The target is a probable Brix domain-containing ribosomal biogenesis protein from a Candidatus Bathyarchaeota archaeon.

Target sequence: MTEKTVLLTTSRRPTKNMRTFCKDFSHSIPNVIRTNRGKLSLDGVAEKALELNLKKVIIVDRWKGGPGKLKFFEVTEKGLNVLPPTVYIRSVKLRRDFGNMPRGRRVKSVSIKELHGSLDVQKLGKAFSEFFEIPILSLREAANRGFDALMEIADEANCINLTFRLIPELIEVGPQLKISHLIWESAK

Starting nanobody, numbered sequentially along the chain: QVQLQESGGGLVQAGGSLRLSCAASGTTFTSYLDGWYRQAPGKQREWVAGILTDGRAAYADFVKGRFTISRDNAKNTVFLQMNSLKPEDTAVYYCNRLDLDRDRPDTPWGKGTQVTVSS

This is the structural model for those sequences.
Amino acid sequence: MTEKTVLLTTSRRPTKNMRTFCKDFSHSIPNVIRTNRGKLSLDGVAEKALELNLKKVIIVDRWKGGPGKLKFFEVTEKGLNVLPPTVYIRSVKLRRDFGNMPRGRRVKSVSIKELHGSLDVQKLGKAFSEFFEIPILSLREAANRGFDALMEIADEANCINLTFRLIPELIEVGPQLKISHLIWESAK
Amino acid sequence: QVQLQESGGGLVQAGGSLRLSCAASGTTFTSYLDGWYRQAPGKQREWVAGILTDGRAAYADFVKGRFTISRDNAKNTVFLQMNSLKPEDTAVYYCNRLDLDRDRPDTPWGKGTQVTVSS
Repeated sequence: MTEKTVLLTTSRRPTKNMRTFCKDFSHSIPNVIRTNRGKLSLDGVAEKALELNLKKVIIVDRWKGGPGKLKFFEVTEKGLNVLPPTVYIRSVKLRRDFGNMPRGRRVKSVSIKELHGSLDVQKLGKAFSEFFEIPILSLREAANRGFDALMEIADEANCINLTFRLIPELIEVGPQLKISHLIWESAK
Repeated sequence: QVQLQESGGGLVQAGGSLRLSCAASGTTFTSYLDGWYRQAPGKQREWVAGILTDGRAAYADFVKGRFTISRDNAKNTVFLQMNSLKPEDTAVYYCNRLDLDRDRPDTPWGKGTQVTVSS
């Protein structure tokens, strides 16, 4: 069993697509465990994370009608402290929307694929490596070390694309996120 | 540059078995992923199975449990043992080798080998 280090949940009253996104995302990043938000306050989410011995939280919130935006936190005795960046997502392609992939596949280990591109791509990749405690490796290195998947972050016209590809299948499983922008300033 | 040649296809009744071979020739080195793919008429090519240099293998859900990929390093040959064949397995089967450093195929697609499964 992969050690869980990150609690993933939503804003209150999530849409069905937000819940499916959390399921898909947690299946692609194995140290993430998801929980229903219910009526928990932010302090309640922090308490839940502490009960599960988790030091990090992701909250998926609505932005422009869907999932959305991702907010990242560390868990302290005083509650949740926000961490940069806030990730604003223009669109999501859920695992069910990829044709010939095993949409229920639970990845056992994931690496971020070696980063090339804009400063934002490189900063996002490094931030995620630290937050999820996963390495940045070439395809060769990830395969040789027995990783199950790669998280791929790359520039596209007008957005940053983030997705997941399985090893050794080398097919995209997703979820795929088209990121419109990143906010690196912490907001409390 | 590596050259790959598929063989071992044929006509077989449902429930039967075939063993496909992918013989590699030319200069080979480093880390790679060998894969079997298939394409039925009017459909897109789909991944069937793959095997890394170190022997780690994976299979598409639709064939798991019926097919086994293996490699004989001495013969530089990759095999696909296909058991319990179904009419849905009818396709041209291709092998390919992906260079893990470049994250792209070493060679163009070959002619493939036809597998036909009758009911």

Nothing here comes from an experiment: all structures and effects on binding are a model's predictions.

## Ala58Val/Asp101Asn

The Ala58Val/Asp101Asn variant ranks far worse than the starting design. The binder's Ala58, in CDR2, originally rests against the target's Pro168 and Glu169, while Asp101, in CDR3, forms a salt bridge with the target's Arg140. The variant cannot be placed reliably on the target. Valine may crowd the loop, and asparagine gives up the negative charge, but the two effects cannot be separated.

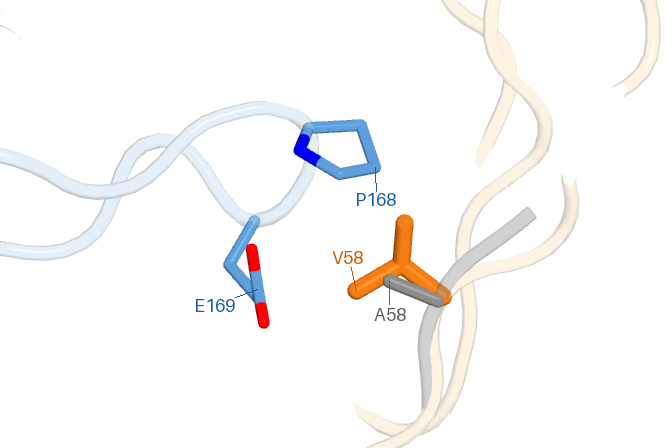
Ala58Val beside target Pro168 and Glu169, overlaid on the earlier pose, with the old side chain gray, the new one orange and target residues blue. Dashes in these pictures mark polar contacts in a single prediction; the description keeps to bonds found in a majority of the models.

## Asp101Glu

Asp101Glu is predicted to impair binding severely. Glutamate keeps the charge that pairs with the target's Arg140 and adds only one methylene group, yet the model finds no dependable binding position. Charge alone evidently cannot preserve the predicted interface in this background.

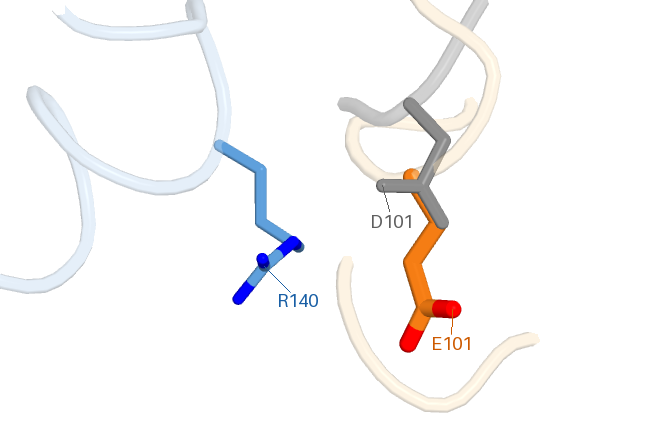
Asp101Glu with target Arg140.

## Asp101Tyr

Asp101Tyr also ranks far below the starting design. A bulky, neutral ring replaces the carboxylate facing the target's Arg140, and the complex becomes uncertain. Tyrosine can stack against arginine, but it cannot reproduce the salt bridge, which may contribute to the result.

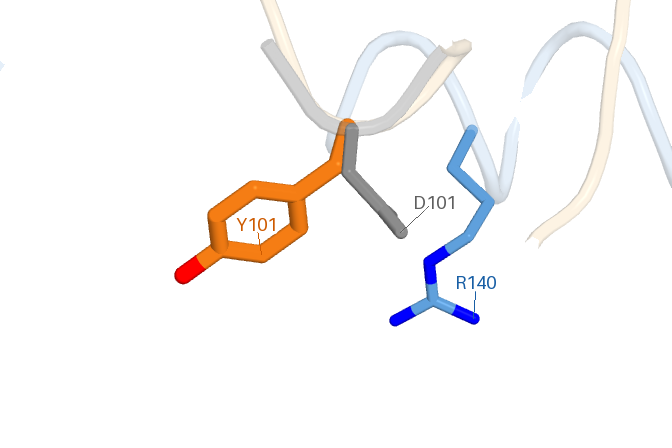
Asp101Tyr with target Arg140.

## Asp103Ser

Asp103Ser is predicted to be highly damaging. The binder's Asp103, in CDR3, forms salt bridges with the target's Lys113 and Arg165 and touches Leu139, although it also lies near the like-charged Glu152. With serine, no reliable arrangement emerges. Pairing with two positive side chains probably outweighs any repulsion from Glu152.

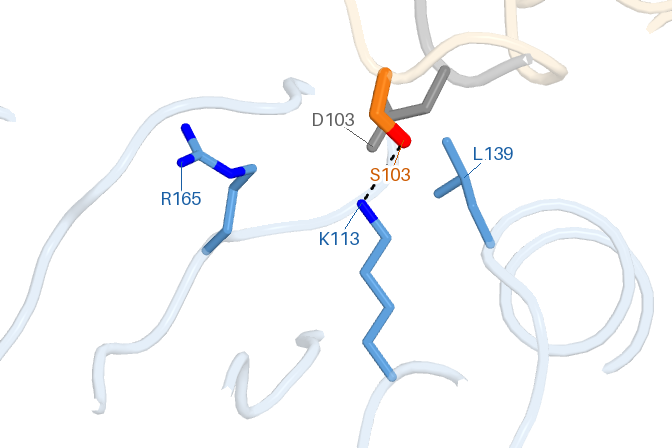
Asp103Ser with target Lys113, Leu139 and Arg165.

## Leu33Pro

With Leu33Pro, the design ranks much worse. Leu33, in CDR1, makes hydrophobic contact with the target's Pro168 and Leu170, whereas the proline variant has no well-defined placement. Proline restricts the backbone and removes an amide hydrogen, so it may distort this end of CDR1.

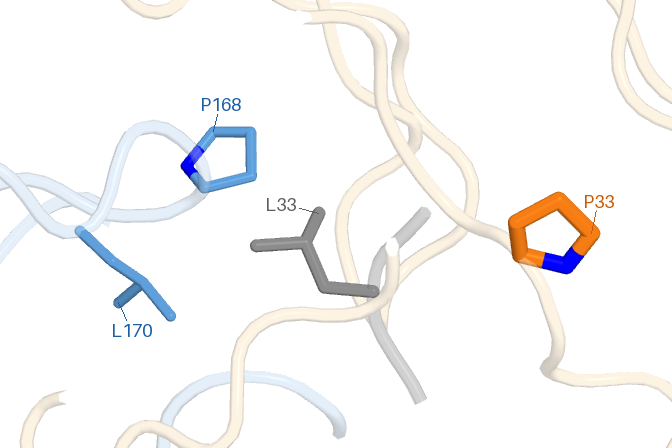
Leu33Pro overlaid on the earlier pose, with target Pro168 and Leu170.

## Arg56Lys

Arg56Lys is predicted to impair binding greatly. Arg56, in CDR2, lies against Gly146 in a target loop, and the lysine variant yields no trustworthy complex. Both residues are positive, so the difference may lie in arginine's flat guanidinium group, which offers a broader surface and more hydrogen-bond donors.

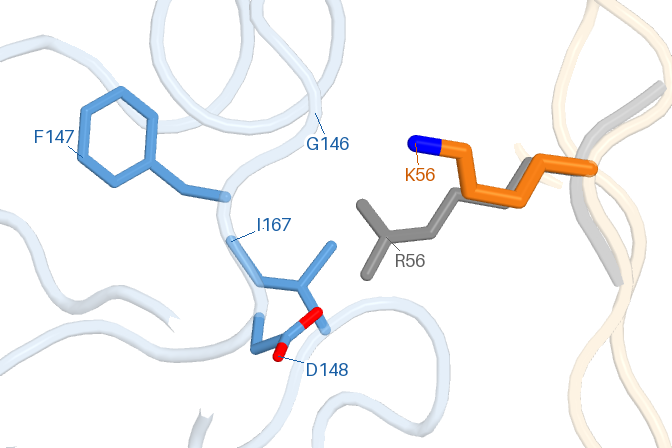
Arg56Lys overlaid on the earlier pose, with target Gly146, Phe147, Asp148 and Ile167.

## Thr107Ala

The Thr107Ala variant ranks far worse. Thr107, in CDR3, has no persistent contact with the target, yet replacing it leaves the binding position unresolved. The contacts do not explain this, though threonine might help shape the loop.

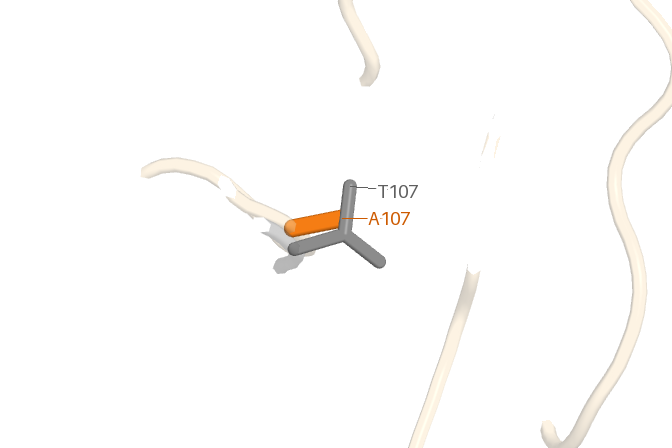
Thr107Ala, with no target residue close enough to be drawn.

## Leu52Arg/Leu100Trp

Together, Leu52Arg/Leu100Trp are predicted to be very damaging. Leu52, in CDR2, touches the target's Ala143 and Pro168, and Leu100, in CDR3, lies against Leu139 and Arg140. The model cannot settle on a complex for this variant. Either a charge in a nonpolar patch or an oversized ring could be responsible. The starting design remains the best so far.

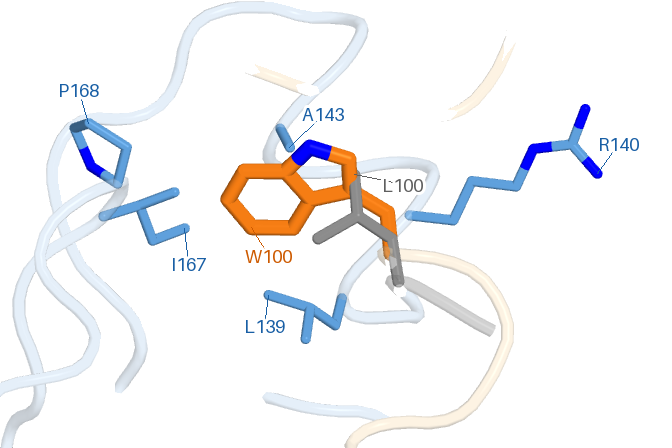
Leu100Trp with target Leu139, Arg140, Ala143, Ile167 and Pro168.

## Leu33Val

Leu33Val is predicted to improve binding. The shorter CDR1 side chain keeps its contact with the target's Leu170 but no longer reaches Pro168, and the binder's framework residue Trp47 gains a contact with Ile171. Less bulk may let the nanobody settle more comfortably against this edge of the target. This variant becomes the best design so far.

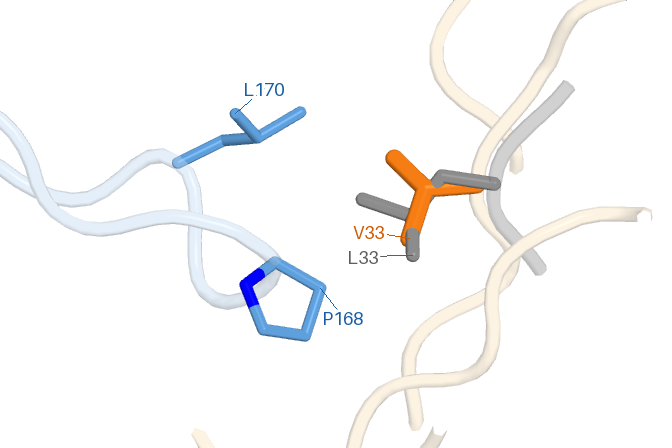
Leu33Val with target Pro168 and Leu170.

## Asp101Glu with Val33 present

In this background, Asp101Glu is predicted to be tolerated, ranking about level with the best design so far. Glutamate maintains the salt bridge to the target's Arg140, while the binder's Arg56 loses contact with Gly146. The same substitution ranked far worse alongside Leu33, so Val33 seems to make the interface more forgiving. Asp101 stays.

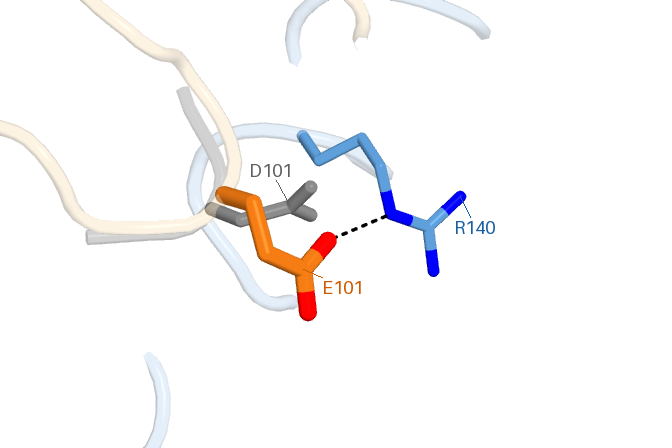
Asp101Glu with target Arg140.

## Val33Ile

Val33Ile ranks worse than the best design so far. Isoleucine keeps the contact with the target's Leu170 and restores the one with Pro168. Both leucine and isoleucine reach Pro168 and both rank below valine, suggesting that the extra carbon crowds this spot. Val33 is retained.

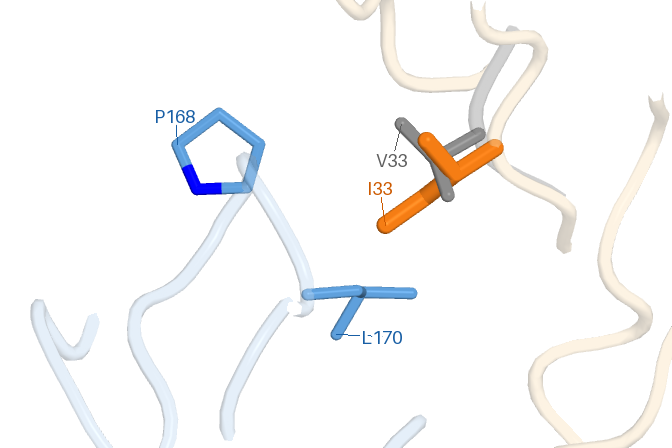
Val33Ile with target Pro168 and Leu170.

## Ser31Arg

Ser31Arg is predicted to impair binding sharply. Ser31, in CDR1, sits against the target's Arg140, and with arginine in its place the model loses any reliable placement. A long, positive side chain next to another arginine plausibly brings both repulsion and crowding.

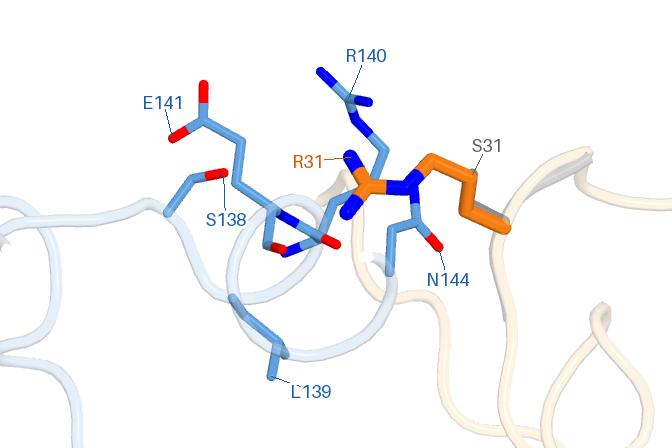
Ser31Arg overlaid on the earlier pose, with target Ser138, Leu139, Arg140, Glu141 and Asn144.

## Asp54Thr

Asp54Thr is predicted to be advantageous. Neither residue at this CDR2 position touches the target consistently, but the neighbors shift. The binder's Leu52 gains contact with the target's Ala143, and Arg56 trades a hydrogen bond to the backbone of Ala143 for one to the backbone of Phe147. The benefit is probably indirect, perhaps through the loop's shape or the removal of a charge near Arg56. Thr54 joins Val33 in the best design so far.

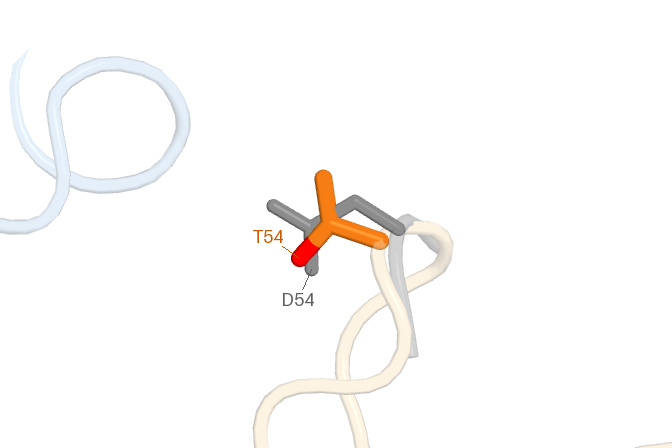
Asp54Thr, with no target residue near enough to be drawn.

## Leu52Ile

Leu52Ile leaves the ranking essentially unchanged. Isoleucine touches the target's Ala143 and Pro168 just as leucine does, and the binder's Leu100 picks up a contact with Ala143. This nonpolar patch appears to accept either branching pattern, and Leu52 is kept.

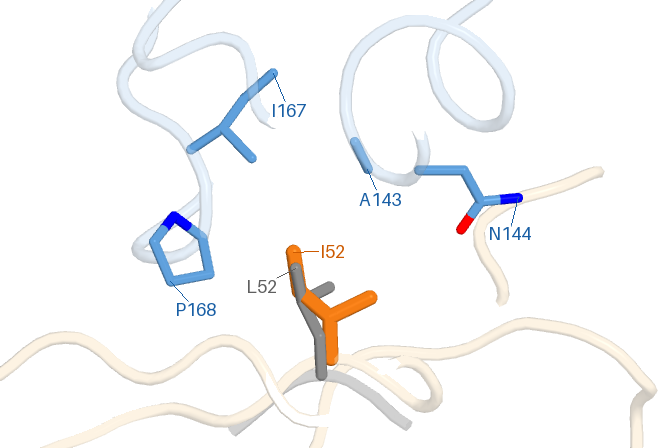
Leu52Ile with target Ala143, Asn144, Ile167 and Pro168.

## Asp101Gln

Asp101Gln ranks far worse than the best design so far. The salt bridge disappears, and glutamine only grazes the target's Arg140. Glutamate, which is nearly the same size, was tolerated with Val33 present, so the missing negative charge is the likely cause.

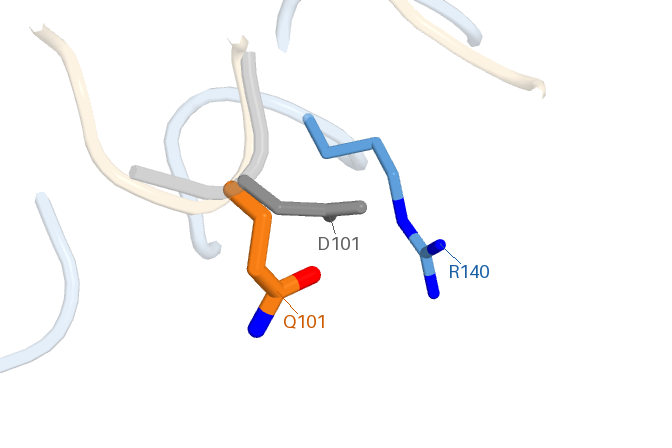
Asp101Gln with target Arg140.

## Leu98Tyr/Asp101Glu

The pair Leu98Tyr/Asp101Glu is predicted to improve binding. In CDR3, Tyr98 keeps leucine's contact with the target's Leu170 and adds a hydrogen bond to Arg165. Glu101 preserves the salt bridge with Arg140, while the binder's Leu52 loses contact with Ala143.

Tyrosine suits a site where a hydrophobic side chain lies beside a charged one, since its ring can cover the first while its hydroxyl reaches the second. Asp101Glu alone was neutral before Thr54 arrived, which points toward Tyr98 as the source of the gain, but Leu98Tyr is never tested by itself. Both substitutions are carried forward.

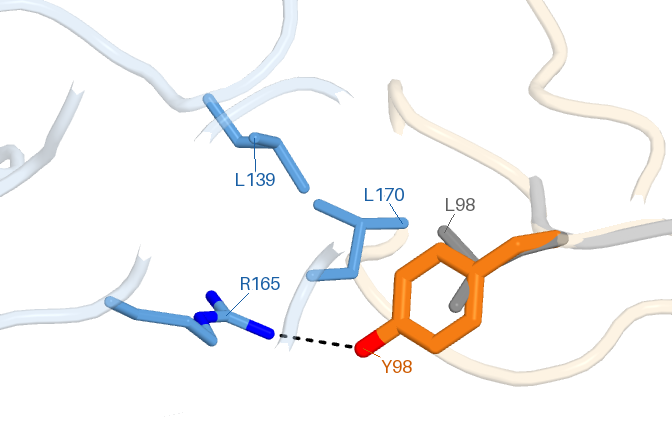
Leu98Tyr with target Leu139, Arg165 and Leu170.

## Ser31Asp

Ser31Asp is predicted to be tolerated, with no clear gain. Aspartate still lies against the target's Arg140 and adds a salt bridge to it, plus a hydrogen bond to Asn144. Elsewhere, the binder's Arg56 gains a hydrogen bond to the Ala143 backbone, and Leu52 loses contact with Pro168. That loss, or the cost of stripping water from a carboxylate, may offset the new bonds. Ser31 remains.

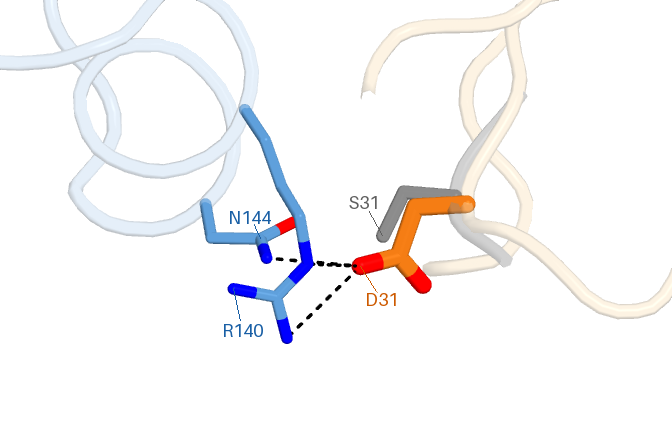
Ser31Asp with target Arg140 and Asn144.

## Arg102Leu

The Arg102Leu variant ranks about the same as the best design so far. Although position 102 lies between two CDR3 residues that form salt bridges, neither arginine nor leucine engages the target steadily. That fits the neutral result, and Arg102 is kept.

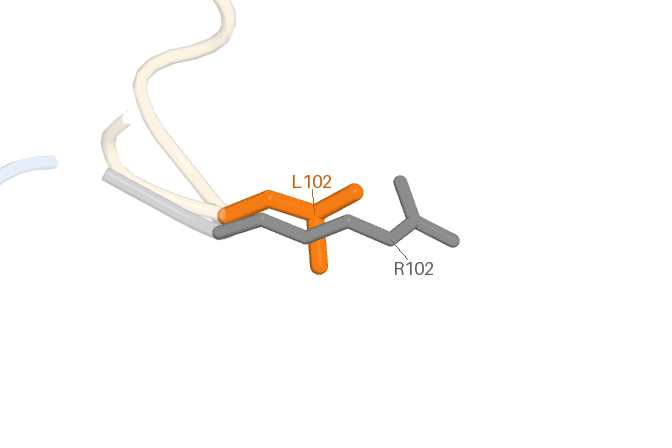
Arg102Leu, with no target residue within drawing range.

## What the predictions favor

The best design overall carries Leu33Val/Asp54Thr/Leu98Tyr/Asp101Glu. It ranks far better than the start, and its interface is predicted with confidence.

Final sequence: QVQLQESGGGLVQAGGSLRLSCAASGTTFTSYVDGWYRQAPGKQREWVAGILTTGRAAYADFVKGRFTISRDNAKNTVFLQMNSLKPEDTAVYYCNRYDLERDRPDTPWGKGTQVTVSS

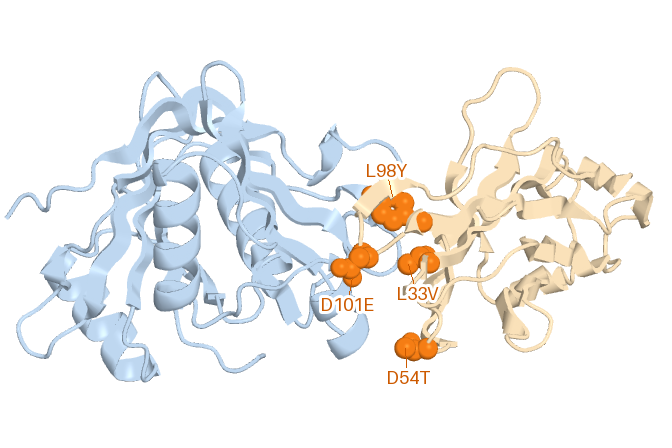
The whole final complex, with the target pale blue, the binder pale orange and the side chains that differ from the start as orange spheres.

The predictions favor two acidic side chains in CDR3. Binder position 101 pairs with the target's Arg140, using aspartate or, once Val33 is present, glutamate. Asp103 pairs with the target's Lys113 and Arg165.

The hydrophobic contacts appear to need closely fitted side chains. The binder's Val33, Tyr98 and Leu100 gather around the target's Leu170, with Tyr98 also hydrogen-bonding to Arg165 and Leu100 reaching Leu139 and Arg140. Along the target's Pro168 to Ile171 stretch lie the binder's Trp47, Ala58 and position 52, which accepts leucine or isoleucine.

In CDR2, the predictions prefer threonine to aspartate at 54 and arginine to lysine at 56. In the final complex, Arg56 hydrogen-bonds to the backbone of the target's Phe147 and Ile167 and forms a salt bridge with Asp148, despite the nearby positive charge of Arg105.

The predictions argue against neutral residues at binder positions 101 and 103, arginine at 31, and proline or side chains larger than valine at 33. Ala58Val and Leu52Arg/Leu100Trp are suspect, though none of these substitutions is tested alone. Positions away from the target also deserve care, since replacing Thr107 with alanine is predicted to be very costly in the starting design.